Side-chain replacements in a minibinder against PAI 1

The target is the bacterial protease synthase and sporulation negative regulatory protein PAI 1: MASDMSGPTGITIRPCIKGDEQALALVGQATFLEAFAGILDGADVIAHCQRQHDAQLYRDWLALPAMRLWLAEAMPGGAPVGYLVLSPASLPVADPRPDDLEIKRIYLLHRFQGRRVGQRLMQAALSQARAGGAGRVLLGVYAENHDALAFYVRCGFAQVGRRTFRVGRTDYQDVILGMTL

The starting binder has 69 residues: QEFSEKEIEEAKEKLAKLFKQLRKSRRSSRKVRNRIKRKIQKLMKEYNLTLEDVSPIIEFFFGIGALVK

The binder's first helix lies against the target around Tyr142 to Asn145 and Val167 to Tyr172, and its second covers target Ile39 and Leu40. The third presents hydrophobic side chains to a largely aromatic surface that includes target Phe32, Phe36, Tyr142, Phe165 and Tyr172. A C-terminal loop then follows the target strand from Ile103 to Tyr107.

All structures and binding effects here are computed predictions, not laboratory measurements. Each trial makes one or more replacements in the template, meaning the best design so far.

Trial 1. Two binder lysines change together: Lys24 to Leu in the first helix and Lys69 to Asp at the C-terminus. Lys24 only grazes target Glu144, and Lys69 has no lasting partner. With both replacements, the binder is expected to bind more tightly, and it becomes the template. Leu24 rests against Glu144, Asp69 meets target Arg116 and Phe151, and binder Leu67 gains target Ile106 and Gly118. An acid plausibly suits the neighbourhood of Arg116 better than a lysine does, but neither replacement can be credited alone.

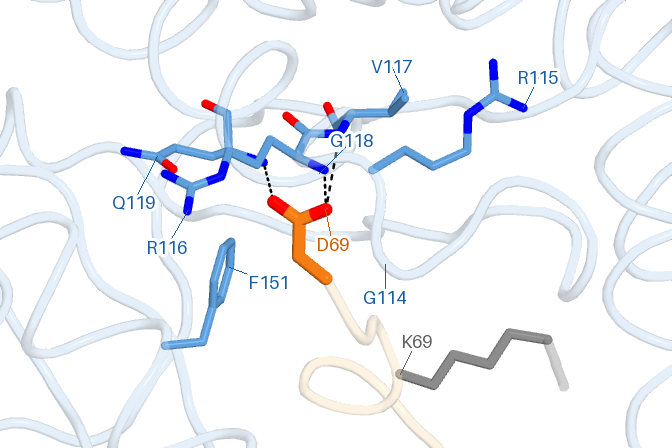
Lys69 to Asp near target Gly114 to Gln119 and Phe151, with the old binder laid onto the new pose, the old side chain gray, the new one orange and target residues blue. Here and below, any dashes link polar atoms that lie close in one sampled model; the discussion ignores those that don't recur across predictions.

Trial 2. Ile64 to Pro alters the binder's terminal loop, where the isoleucine lies along target Ile103 to Ile106 and makes a backbone hydrogen bond to Tyr107. The Pro64 variant is predicted to bind the target better and is carried forward. Proline keeps the contacts with Ile103, Lys104 and Arg105, while its backbone bonds to target Tyr152 instead. Its ring restricts the backbone, which may hold the loop in a shape that fits the strand.

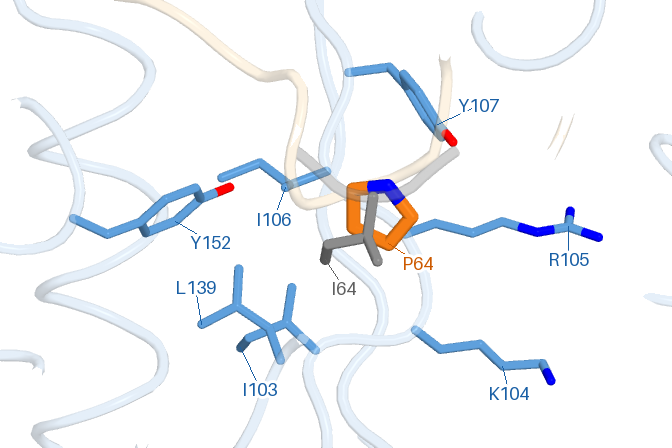
Ile64 to Pro beside target Ile103 to Tyr107, Leu139 and Tyr152.

Trial 3. Asp69 to Glu lengthens the binder's last side chain by one methylene. In the current template, the aspartate hydrogen-bonds to the target backbone from Arg116 to Gln119 and touches Phe151. The computed affinity with Glu69 trails that of the template. Glutamate retains only the Phe151 contact. Since the charge is unchanged, the likely issue is reach, with the shorter side chain placing its carboxylate where the backbone amides can bind it.

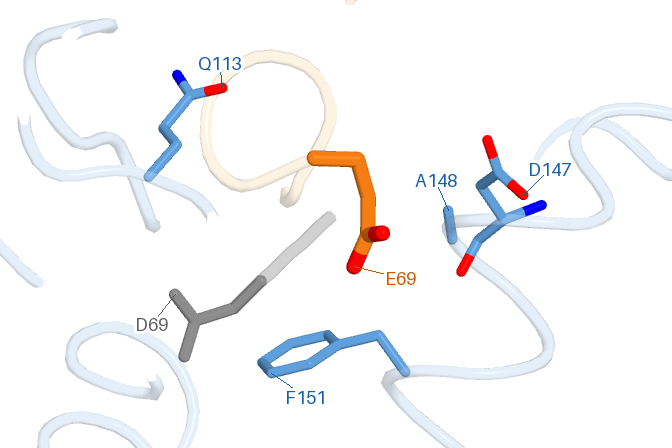
Asp69 to Glu, with the old binder laid onto the new pose, among target Gln113, Asp147, Ala148 and Phe151.

Trial 4. Arg27 to Asp reverses a charge in the loop after the binder's first helix, where the arginine forms a salt bridge with target Asp147. Introducing Asp27 lowers the predicted affinity. The new residue finds no stable partner, and binder Pro64 also loses its packing against target Lys104 and Arg105. The missing salt bridge is the simplest explanation, perhaps compounded by repulsion between the two acids.

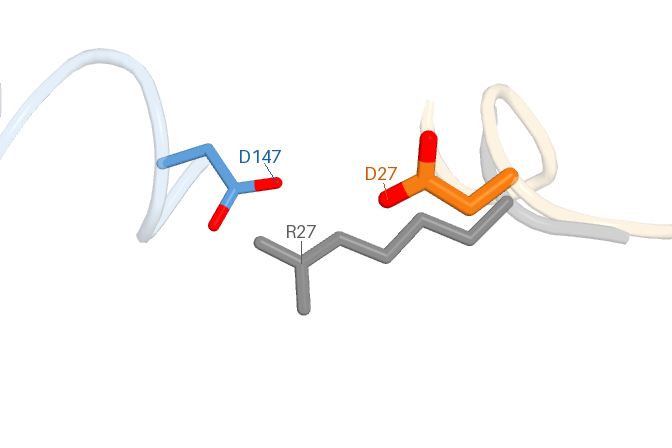
Arg27 to Asp, shown with target Asp147.

Trial 5. Lys12 to Val changes a residue in the binder's first helix that just brushes target Val167. Grafting Val12 onto the template loosens its modelled grip. Valine makes the same marginal contact, but elsewhere binder Glu13 loses target Thr170, Leu51 loses target Phe32, and Pro64 loses its bond to target Tyr152. The local contact does not explain the result, although valine's low helix propensity could contribute.

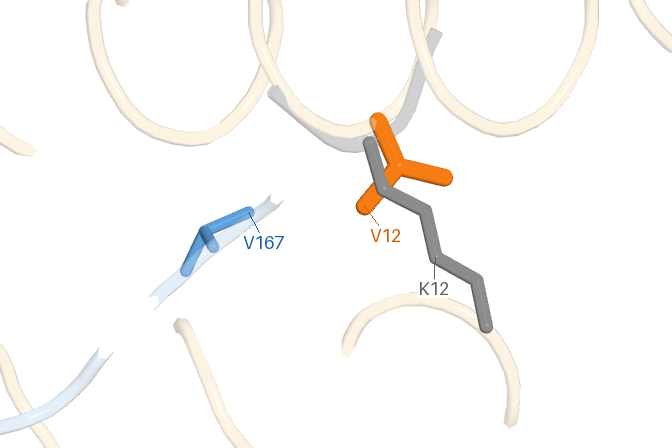
Lys12 to Val next to target Val167.

Trial 6. Pro56 to Val replaces a proline in the binder's third helix that sits against target Phe165. Following this replacement, the binder is predicted to bind less tightly. Valine still meets Phe165, while binder Gly63 gains a backbone hydrogen bond to target Tyr107 and Pro64 loses target Arg105. These exchanges give no clear cause, but proline may set a local geometry that valine cannot reproduce.

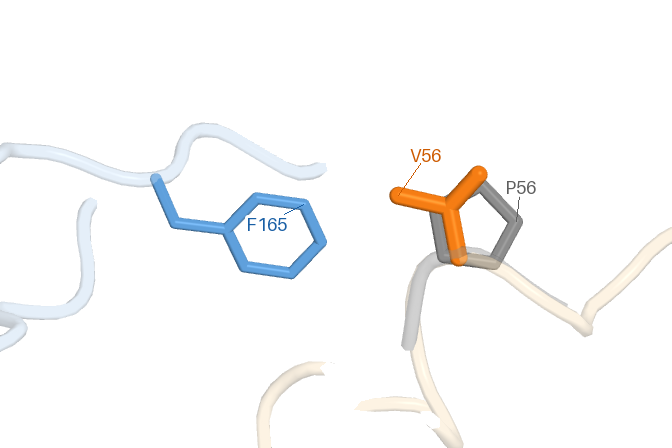
Pro56 to Val against target Phe165.

Trial 7. Pro56 to Met is combined with Phe61 to Val, both in the binder's third helix. The proline contacts target Phe165, and the phenylalanine lies against target Tyr142 and Tyr172. With this pair, the binder is expected to bind far less tightly. The complex cannot be modelled reliably, so there are no new contacts to read. Removing an aromatic ring from beside two tyrosines is plausibly costly, but the two replacements cannot be separated.

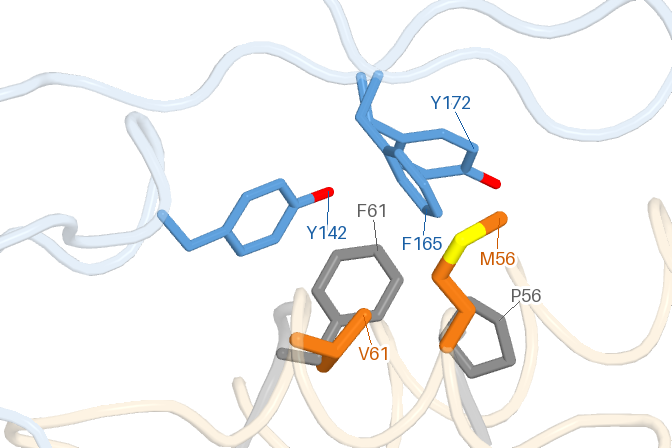
Pro56 to Met and Phe61 to Val, with target Tyr142, Phe165 and Tyr172.

Trial 8. Gly63 to Ile adds a branched side chain just past the binder's third helix, where glycine lightly touches target Tyr107. The Ile63 variant is predicted to bind much worse. Isoleucine only skims target Lys104, Tyr107 and Gly140, and the neighbouring Pro64 loses both its Lys104 contact and its bond to target Tyr152. The loop probably depends on glycine's small size or on its freedom to adopt unusual backbone angles.

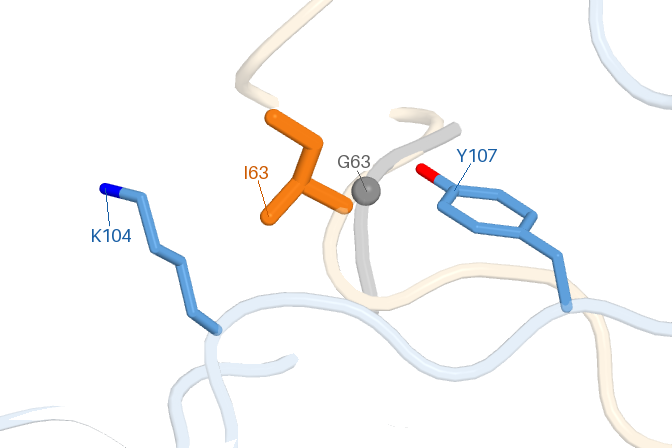
Gly63 to Ile near target Lys104 and Tyr107.

Trial 9. Pro64 to Asn puts a polar residue where the binder's proline contacts target Ile103, Lys104 and Arg105 and bonds through its backbone to Tyr152. The predicted affinity conferred by Asn64 falls below that of the template. Asparagine keeps the Tyr152 bond and adds one to the Ile103 backbone, but the packing disappears, as does a backbone bond from binder Phe62 to target Tyr107. The Tyr152 bond alone therefore seems insufficient, and proline's advantage more likely comes from its rigidity and fit.

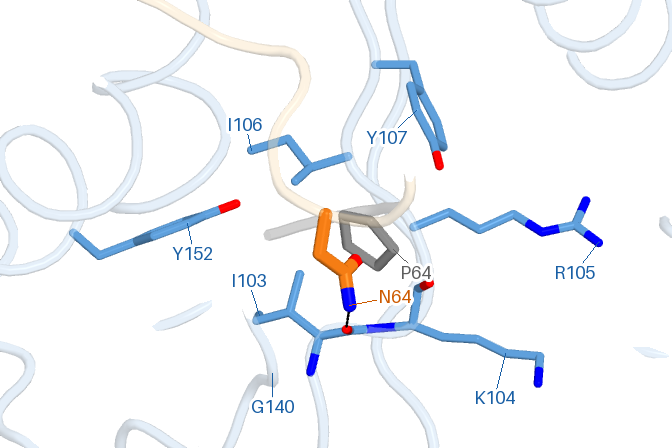
Pro64 to Asn alongside target Ile103 to Tyr107, Gly140 and Tyr152.

Trial 10. Lys6 to Glu in the binder's first helix accompanies Ala66 to Glu in its terminal loop. Lys6 has no persistent contact, and Ala66 only grazes target Asn145 and Ala148. Introducing both glutamates keeps the computed affinity about the same, and the template stays as it is. Glu66 lies against target Val141 and Tyr142 and hydrogen-bonds to Asn145 and the Tyr142 backbone, but it also approaches target Asp174. Charge repulsion may offset the new bonds, though the share of Glu6 is unknown.

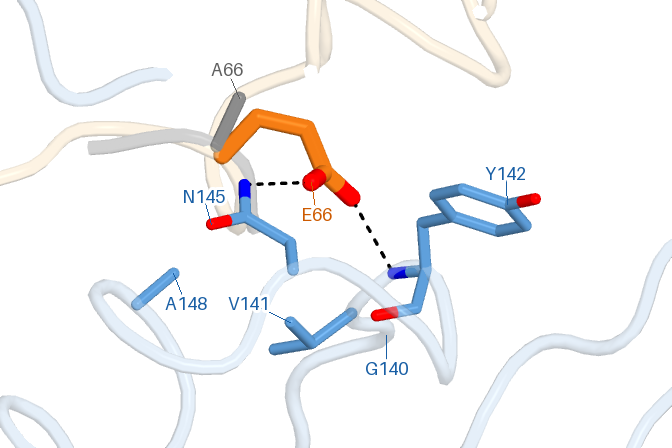
Ala66 to Glu among target Gly140, Val141, Tyr142, Asn145 and Ala148.

Trial 11. Leu51 to Phe enlarges a residue of the binder's third helix that nestles among target Phe32, Leu40, Asp44 and His48. Grafting Phe51 onto the template weakens its predicted grip. The ring keeps all these partners, and the backbone bond to Asp44 survives, yet binder Pro64 slips off target Lys104 and Arg105. The extra bulk reaches nothing new and may shift how the binder sits.

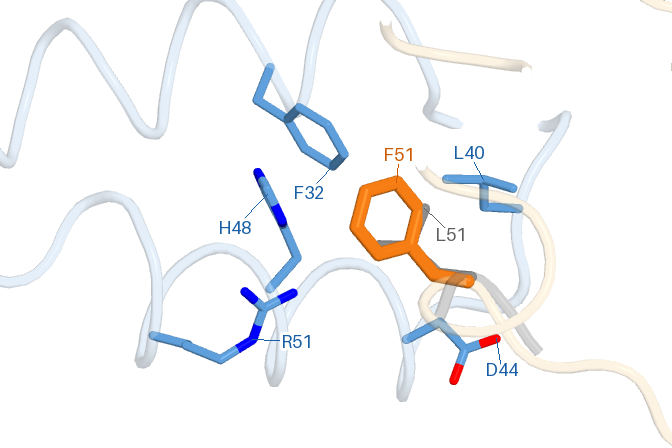
Leu51 to Phe with target Phe32, Leu40, Asp44, His48 and Arg51.

Trial 12. Phe61 to Trp places a larger ring where the binder's third helix meets target Tyr142 and Tyr172. Following this replacement, the binder is expected to bind much less tightly. Tryptophan still contacts both tyrosines, but binder Glu13 trades its hold on target Thr170 for a salt bridge with Arg169, binder Phe19 picks up target Ile39, and Leu51 loses target Phe32. Such scattered changes suggest that the indole fits only by displacing the surrounding helices.

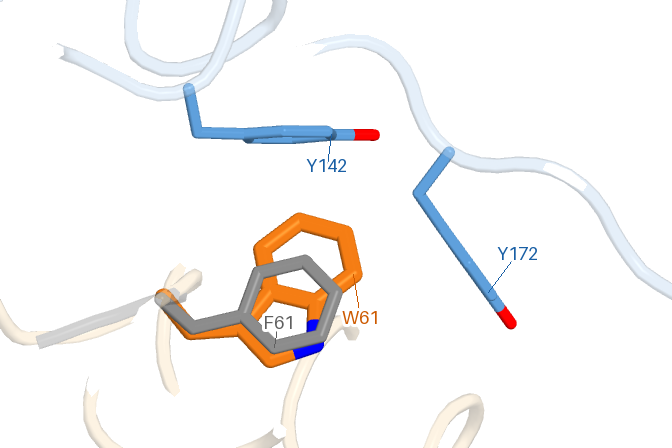
Phe61 to Trp beside target Tyr142 and Tyr172.

Trial 13. Arg27 to Ile puts a hydrophobic residue at the binder loop position that pairs with target Asp147. With Ile27, the binder is expected to bind less tightly. Isoleucine makes no sustained contact, and binder Pro64 loses target Lys104. Both an acidic and a neutral replacement now fall short, which points to loss of the salt bridge as the shared cause.

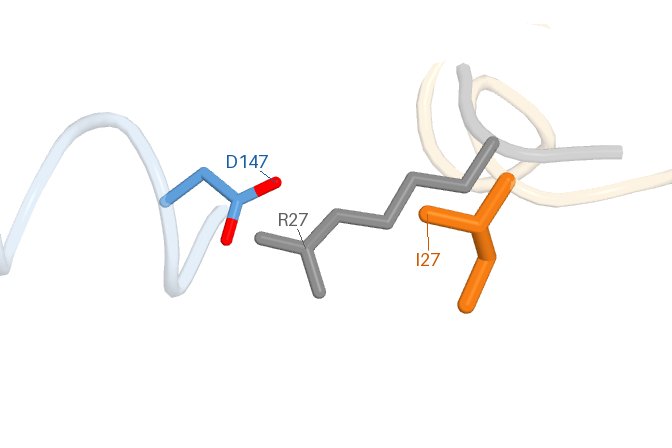
Arg27 to Ile, shown with target Asp147.

Trial 14. Leu67 to Ala trims a side chain in the binder's terminal loop that lies against target Ile106 and Phe151. The Ala67 variant is predicted to bind worse. Alanine touches target Tyr107 instead, and binder Pro64 loses target Lys104 and Arg105. Leucine probably anchors the loop on a hydrophobic patch that a methyl group cannot span.

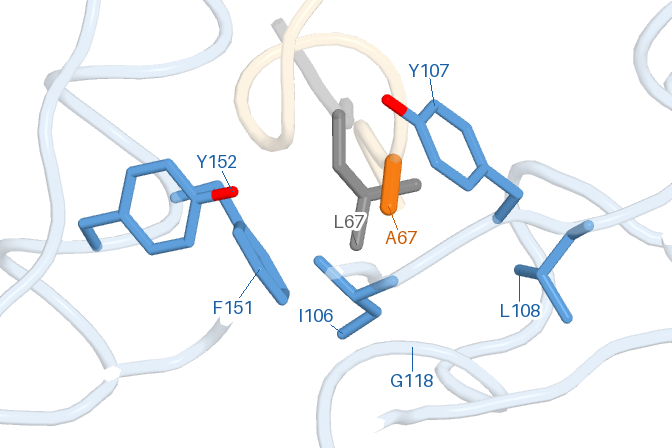
Leu67 to Ala among target Ile106 to Leu108, Gly118, Phe151 and Tyr152.

Trial 15. Arg23 to Leu changes a residue in the binder's first helix that, in this template, makes only glancing contact with target Asn145. The predicted affinity conferred by Leu23 exceeds that of the template, so the replacement is kept. Leucine settles against target Tyr142 and Asn145 with no change in contacts elsewhere. A compact, helix-favoring hydrophobic residue likely suits the tyrosine ring better than a flexible arginine with no salt bridge to the target.

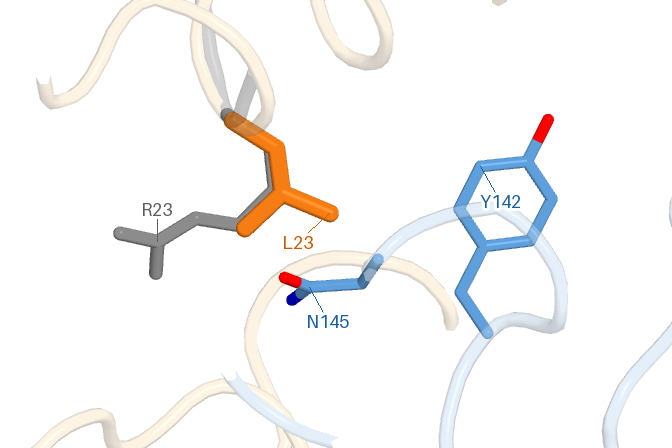
Arg23 to Leu next to target Tyr142 and Asn145.

Trial 16. Glu13 to Asp shortens an acid in the binder's first helix that lies along target Val167, Gly168 and Arg169 and hydrogen-bonds to the Arg169 backbone. Introducing Asp13 leaves the modelled affinity about the same, and the template keeps Glu13. Aspartate gives up those contacts for a hydrogen bond to target Thr170. This target loop appears to accept either arrangement.

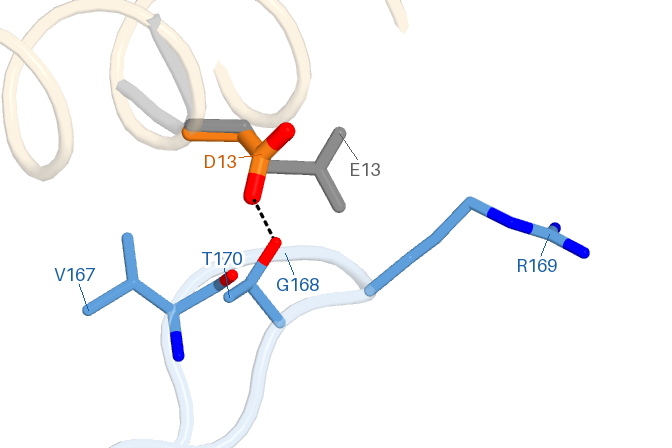
Glu13 to Asp beside target Val167, Gly168, Arg169 and Thr170.

The best design overall comes from trial 15 and is predicted to bind far more tightly than the starting binder. It carries Arg23 to Leu, Lys24 to Leu, Ile64 to Pro and Lys69 to Asp.

Its sequence is: QEFSEKEIEEAKEKLAKLFKQLLLSRRSSRKVRNRIKRKIQKLMKEYNLTLEDVSPIIEFFFGPGALVD

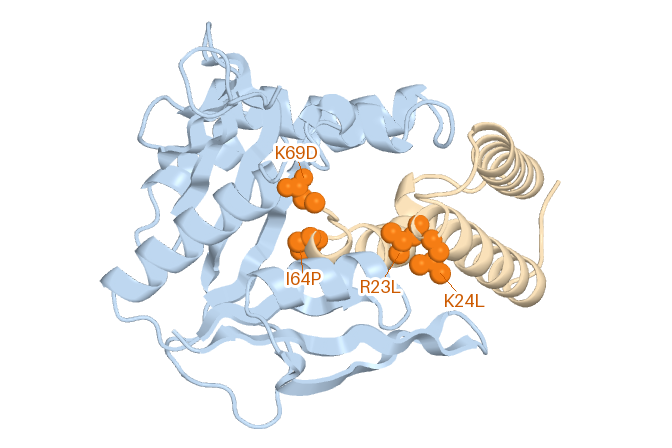
The whole final complex, with the target pale blue, the binder pale orange and the side chains that differ from the start as orange spheres.

The predictions favor a closely fitted hydrophobic third helix, with binder Leu51, Pro56, Ile57, Ile58 and Phe60 to Phe62 covering the target's aromatic surface. Size matters here, since leucine is preferred to phenylalanine at 51, and phenylalanine is strongly preferred to tryptophan at 61. On the first helix, Leu23 extends the packing over target Tyr142, next to Leu24, whose own contribution is not isolated. Binder position 27 does best with a positive side chain that reaches target Asp147, while position 13 accepts either acid.

In the binder's terminal loop, the predictions favor glycine at 63, proline at 64, a full-sized hydrophobic residue at 67 for target Ile106 and Phe151, and a short acid at 69 for the target backbone from Gly114 to Gln119. They disfavor the beta-branched replacements tried at 12, 27, 56 and especially 63, added bulk at 51 and 61, and exchanging the packing of Pro64 for an extra hydrogen bond.